A binder for this site had to cover leucine side chains set among polar and charged neighbours. Burying hydrocarbon is generally favorable, but any polar group stripped of water along the way needs a new partner. The site, largely helical, belonged to the endonuclease domain of the replication-associated protein (Rep) of human associated cyclovirus 1, a CRESS-DNA virus.

Target sequence: NSTVRRFCFTWNNYTELNYALCQEFIKKYCKYGIVGKELAPTTNTPHLQGFCNLQKPMRFSTIKKRLDNGIHIEKSMGSDTQNQTYCSKSGEFFEAGDP

Starting minibinder, 94 residues: NSLKVFPSKDKTGGKISVELQMQTKKKSKTETFEAPLSKIKELMKMLEEVKDVVKKEGMSRNDLVKAFSKTLSFMSKNGIDTKPLIKVALSFLN

All structures and outcomes described here were computed rather than measured. Each trial made one mutation in the parent, the best design up to that point, and only a mutation that improved on it was carried forward.

## Trial 1: Leu93

The binder received phenylalanine in place of Leu93, in its third helix. The starting design had no reliable pose, so the leucine's partners were unknown. The predicted effect was unfavorable for binding. The variant also lacked a dependable pose, leaving the loss unexplained.

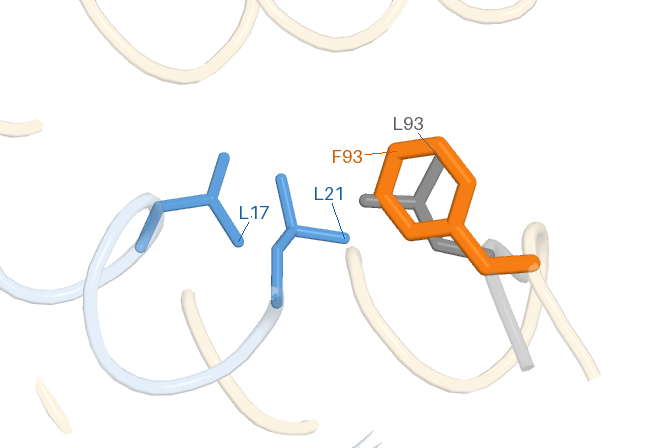
Phenylalanine (orange) in place of Leu93 (gray), with target Leu17 and Leu21 (blue) and the parent overlaid on the new pose. The close-ups each come from a single predicted structure, whose polar contacts are dashed; the description keeps to bonds found in a majority of the models.

## Trial 2: Leu93

Asparagine in place of Leu93 put a polar amide at the same unmapped position. Binding was predicted to hold. With neither design placed reliably on the target, the tie said little about this position's preferences.

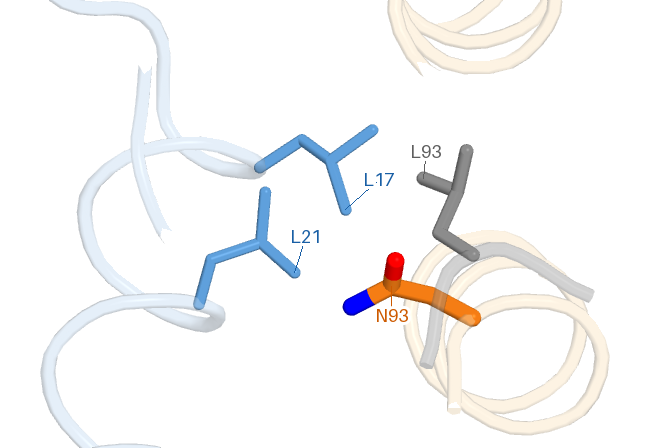
Asparagine in place of Leu93, with target Leu17 and Leu21.

## Trial 3: Leu72

The binder's second helix took tyrosine in place of Leu72, whose contacts were likewise unknown. The prediction suggested a less potent binder than the parent. The ring may have been too bulky, although no trustworthy pose supported that inference.

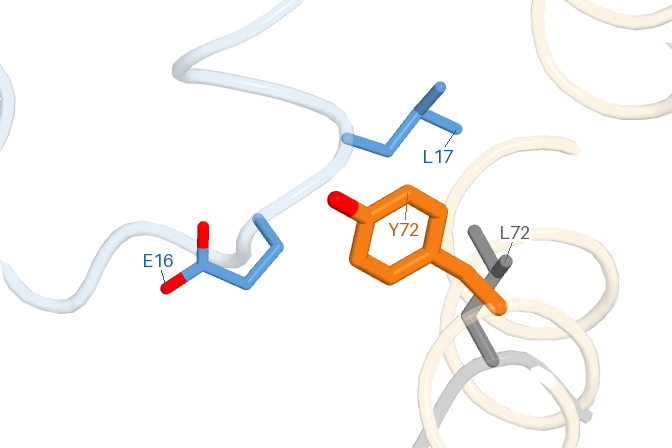
Tyrosine in place of Leu72, with target Glu16 and Leu17.

## Trial 4: Val65

Isoleucine in place of Val65 added one carbon to a second-helix residue with no assignable partners, keeping the branch next to the backbone. Set against the parent, the variant was indistinguishable in predicted binding, and its placement remained uncertain.

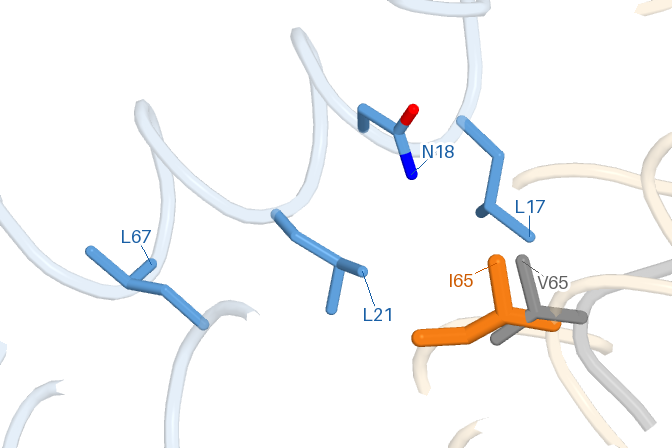
Isoleucine in place of Val65, with target Leu17, Asn18, Leu21 and Leu67.

## Trial 5: Arg61

Glutamate in place of Arg61 reversed a charge on the second helix, where the arginine's contacts were undetermined. The change hurt predicted binding. A positive charge may have been useful here, but neither pose was firm enough to show why.

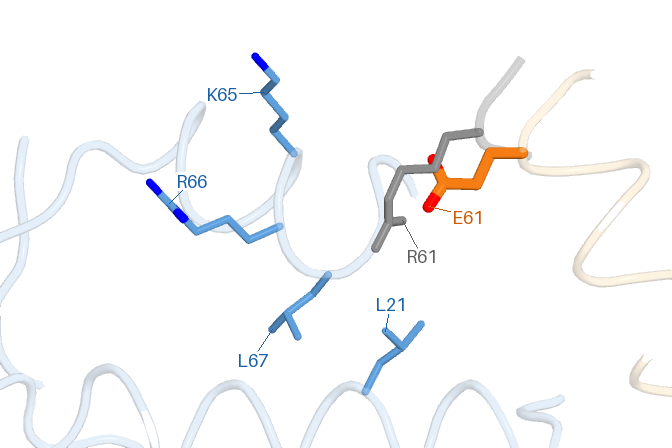
Glutamate in place of Arg61, with target Leu21, Lys65, Arg66 and Leu67.

## Trial 6: Ala89

Tryptophan in place of Ala89 exchanged a third-helix methyl group, its partners unknown, for a large indole. The computed effect on binding was unfavorable. Crowding was a possible cause, though the complex again had no settled arrangement.

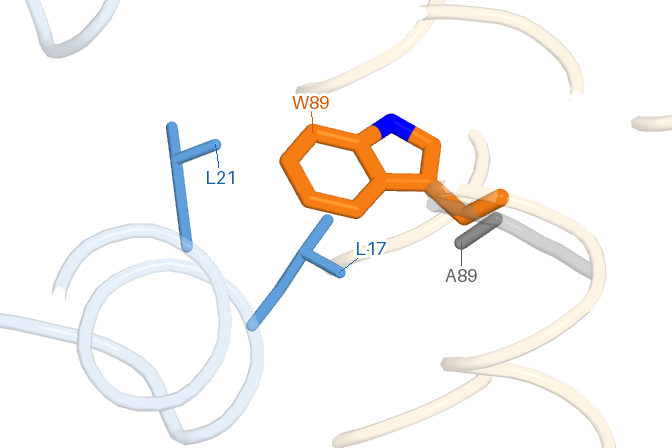
Tryptophan in place of Ala89, with target Leu17 and Leu21.

## Trial 7: Val65

Leucine in place of Val65 lengthened this still unmapped side chain and moved its branch outward. Predicted binding improved, and the variant became the parent. A credible pose emerged, with binder Leu65 resting against target Leu17. Since isoleucine had made no clear difference, the gain probably came from leucine's shape or its greater preference for helices, more than from the added carbon.

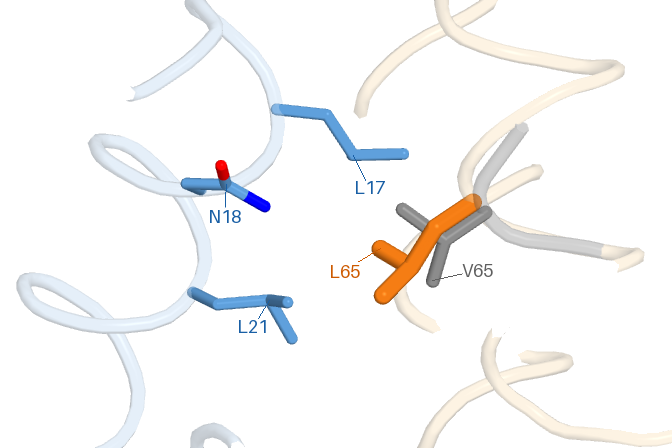
Leucine in place of Val65, with target Leu17, Asn18 and Leu21.

## Trial 8: Leu93

The new parent received tryptophan in place of Leu93, which lay against target Leu17 and Leu21. The mutation was expected to render the binder less potent. The pose became uncertain again, suggesting that an indole fitted poorly where leucine had met leucine.

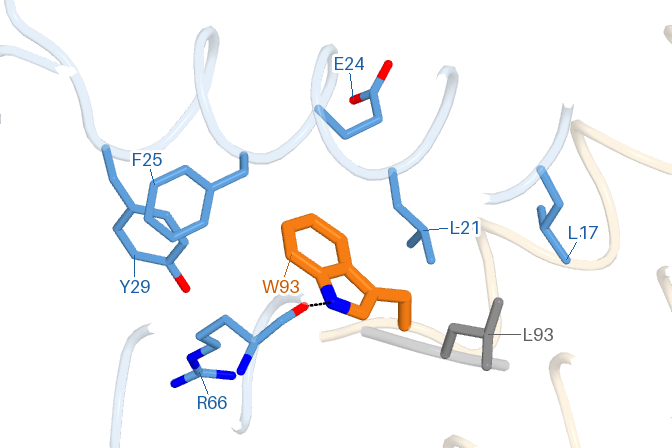
Tryptophan in place of Leu93, with target residues including Leu17, Leu21, Glu24 and Arg66.

## Trial 9: Ser69

The second helix took asparagine in place of Ser69, which touched target Thr15 and formed a hydrogen bond with it. Compared with the parent, the variant was superior in modelled binding and was carried forward. Binder Asn69 kept both interactions and also reached target Leu17, while binder Arg61 came against target Arg66. The longer side chain may have widened the contact without sacrificing the hydrogen bond.

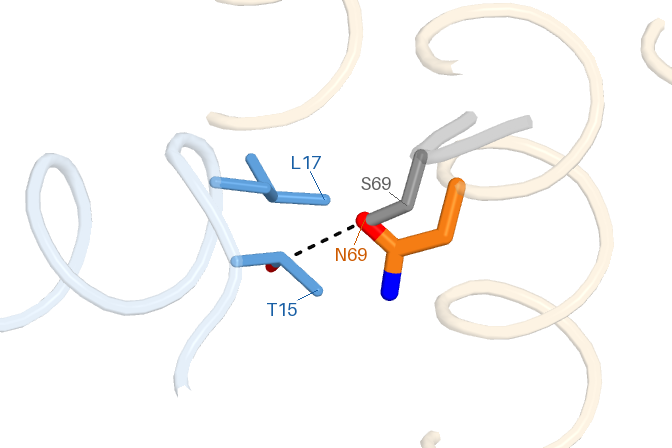
Asparagine in place of Ser69, with target Thr15 and Leu17.

## Trial 10: Asn69

Phenylalanine in place of binder Asn69 removed the amide that bonded to target Thr15 and touched target Leu17. The change hurt predicted binding severely, and no reliable pose remained. A phenyl ring could not supply that hydrogen bond and was probably too large as well.

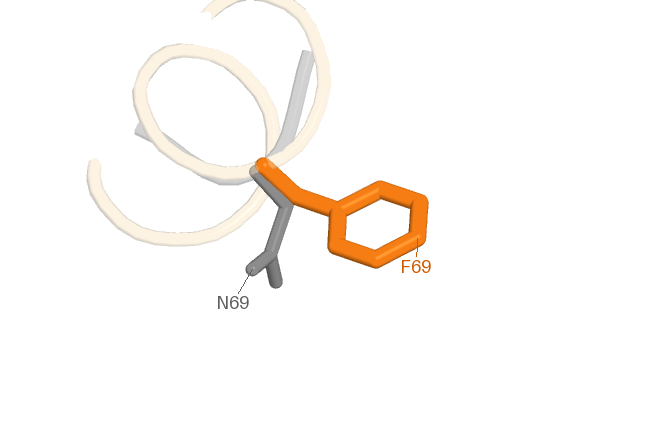
Phenylalanine in place of Asn69, with the parent overlaid on the new pose and no target residue near enough to draw.

## Trial 11: Leu90

The third helix received tyrosine in place of Leu90, which contacted Ala20, Leu21 and Glu24 along a target helix. The predicted effect was strongly unfavorable for binding. The binder could no longer be placed with confidence, perhaps because a long, rigid phenol could not fit between the helices.

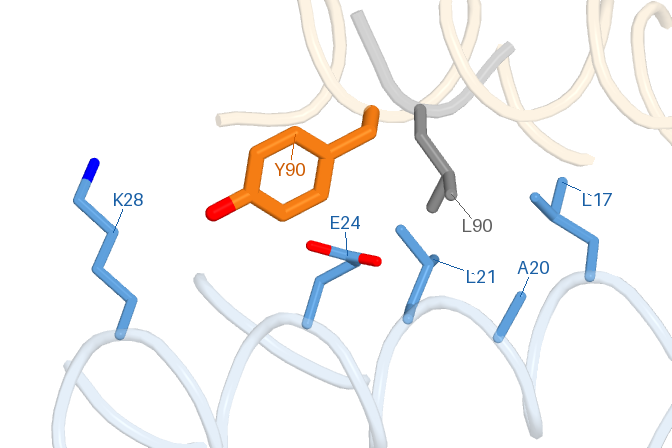
Tyrosine in place of Leu90, with target residues including Ala20, Leu21 and Glu24.

## Trial 12: Leu72

Valine in place of Leu72 shortened a binder side chain that leaned on target Leu17. Binding was computed to improve, and this variant became the parent. Val72 preserved the contact. Binder Asn69 gained a hydrogen bond to target Asn18 and binder Ile86 reached target Leu17, although binder Leu90 left target Ala20. The smaller residue may have let its neighbours settle more favorably, consistent with the earlier loss on introducing tyrosine.

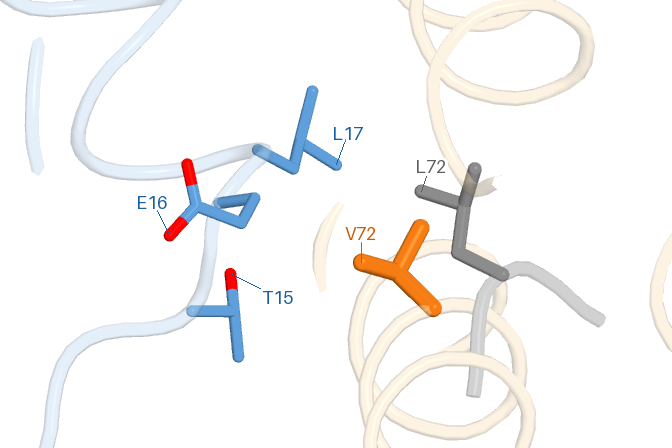
Valine in place of Leu72, with target Thr15, Glu16 and Leu17.

## Trial 13: Asn62

Glutamine in place of Asn62 extended a second-helix residue that had no persistent contact with the target. The prediction left the binder about as potent as its parent. Gln62 only grazed the target's Lys65, Asp68 and Asn69, apparently too lightly to matter.

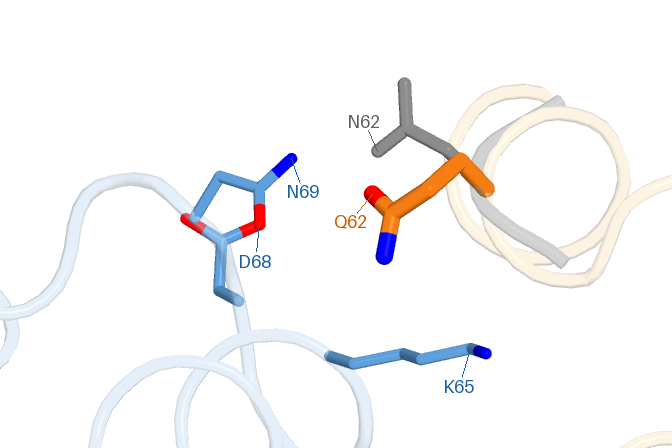
Glutamine in place of Asn62, with the target's Lys65, Asp68 and Asn69.

## Trial 14: Leu93

Tryptophan in place of Leu93 was tried in the current parent, where the leucine touched only target Leu17. Set against that parent, the variant was inferior in predicted binding. Trp93 met target Leu21 and Arg66, and binder Asn69 and Leu90 picked up target Leu17. However, binder Arg61 lost its hydrogen bonds to the backbone of target Lys65 and Arg66 and sat near the latter's positive charge. The indole seemed to have gained its contacts at the arginine's expense.

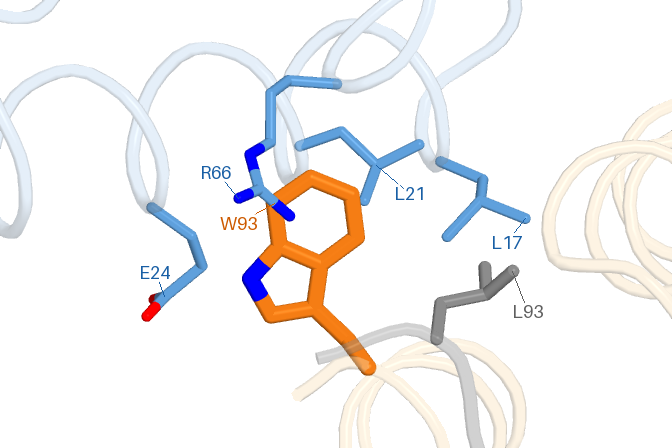
Tryptophan in place of Leu93, with target Leu17, Leu21, Glu24 and Arg66.

## Trial 15: Val72

Histidine in place of Val72 put a polar ring where the binder's valine met target Leu17. The change greatly hurt modelled binding. His72 lay against target Thr15 and Glu16 instead, and new contacts by binder Leu65 and Leu90 did not compensate. Like tyrosine, histidine was probably too large and polar for this position.

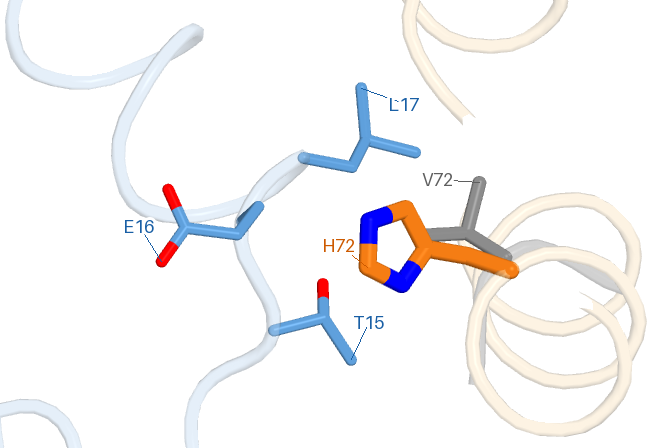
Histidine in place of Val72, with target Thr15, Glu16 and Leu17.

## Trial 16: Ile86

The third helix took threonine in place of Ile86, which spanned target Glu16 and Leu17. The expected effect was unfavorable for binding. Thr86 retained only Leu17, and although binder Val72 and Thr82 reached target Glu16, binder Asn69 lost its hydrogen bond to target Asn18. The smaller, more polar side chain likely covered the target leucine less well.

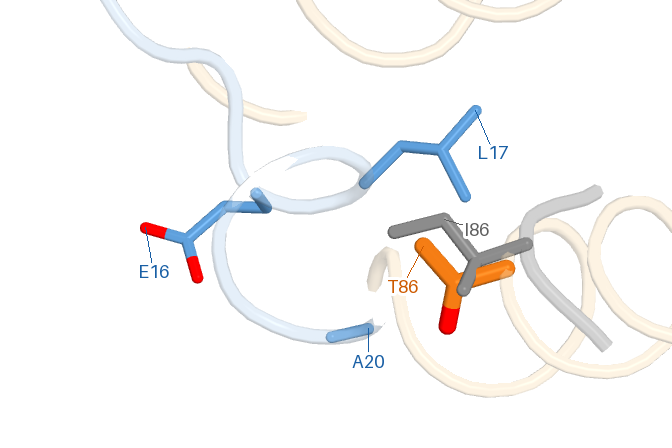
Threonine in place of Ile86, with target Glu16, Leu17 and Ala20.

## Trial 17: Asn69

Lysine in place of binder Asn69 introduced a long, charged side chain where the amide had bonded to target Thr15 and Asn18. Predicted binding worsened sharply. Lys69 formed a salt bridge with target Asp68 and touched target Leu17, but the amide's hydrogen bonds were gone and binder Val72 parted from that leucine. The ion pair apparently could not replace the short, directional bonds.

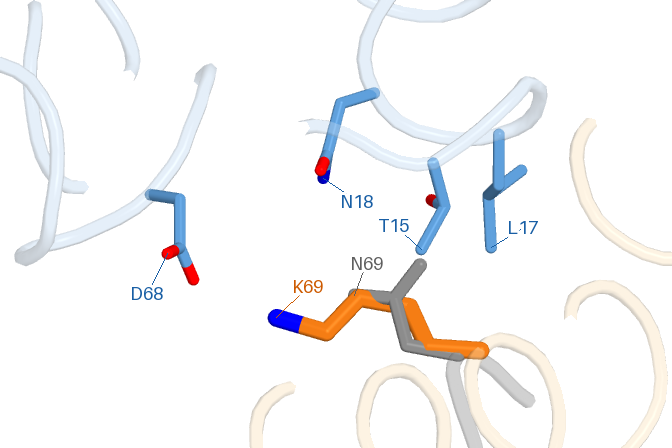
Lysine in place of Asn69, with target Thr15, Leu17, Asn18 and Asp68.

## Trial 18: Gly13

A binder loop received lysine in place of Gly13, which made no lasting contact with the target. The variant was predicted to be about as potent as the parent. The lysine found no steady partner either, which probably explained the tie, despite some shifts in contacts elsewhere.

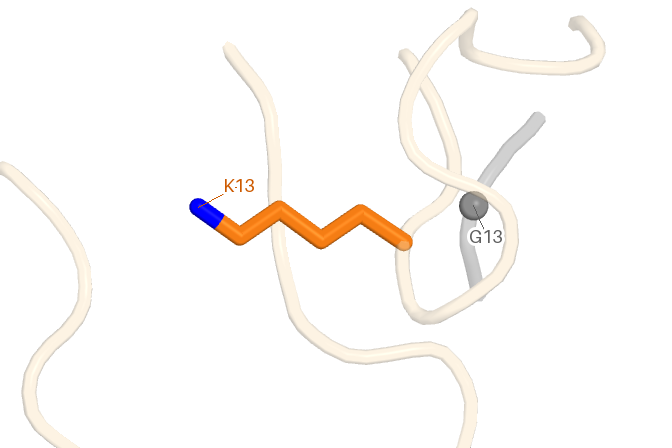
Lysine in place of Gly13, with the parent overlaid on the new pose and no target residue within drawing range.

## Trial 19: Asn69

Serine in place of binder Asn69 restored the starting residue where the amide bonded to target Thr15 and Asn18. Set against the parent, the variant was superior in predicted binding and was kept. Ser69 bonded to the same partners. Binder Arg61 added a hydrogen bond to the backbone of target Leu67, binder Leu65 reached target Asp68, and binder Leu90 met target Leu17. Asparagine had been preferred alongside binder Leu72 and serine was preferred alongside Val72, perhaps because the smaller valine let a shorter side chain reach.

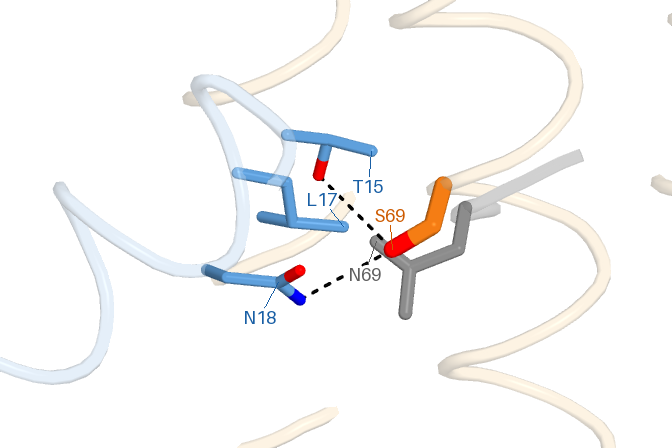
Serine in place of Asn69, with target Thr15, Leu17 and Asn18.

## The resulting interface

Best design overall: NSLKVFPSKDKTGGKISVELQMQTKKKSKTETFEAPLSKIKELMKMLEEVKDVVKKEGMSRNDLLKAFSKTVSFMSKNGIDTKPLIKVALSFLN

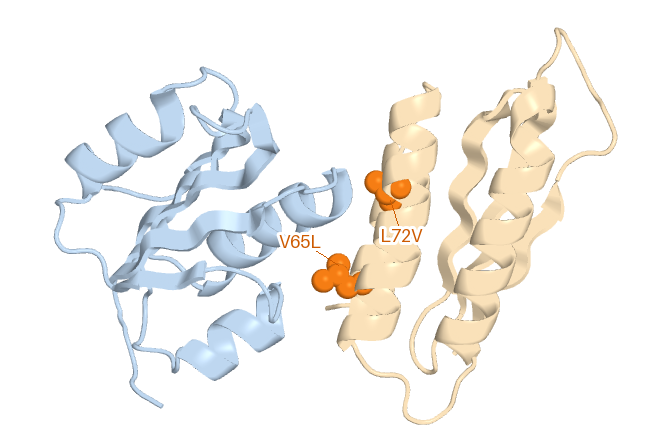
The whole final complex, with the target pale blue, the binder pale orange and the changed side chains, Leu65 and Val72, as orange spheres.

With leucine in place of Val65 and valine in place of Leu72, this design far surpassed the start in predicted binding, although its interface was modelled with only moderate confidence.

The predictions favored a largely aliphatic surround for target Leu17, formed by binder Leu65, Phe68 and Val72 on the second helix and Ile86, Ala89, Leu90 and Leu93 on the third. Binder Leu65 and Leu90 also covered target Leu21. Shape mattered within this group: leucine did best at binder position 65, compact valine at 72, and isoleucine outdid threonine at 86. Phe68 was never varied.

For the polar contacts, the predictions favored a small, neutral hydrogen-bonding residue at binder position 69, facing target Thr15 and Asn18, and arginine at 61, bonding to the target backbone from Lys65 to Leu67. They argued against lysine at binder position 69, a negative charge at 61, and every aromatic ring tried at 69, 72, 89, 90 and 93.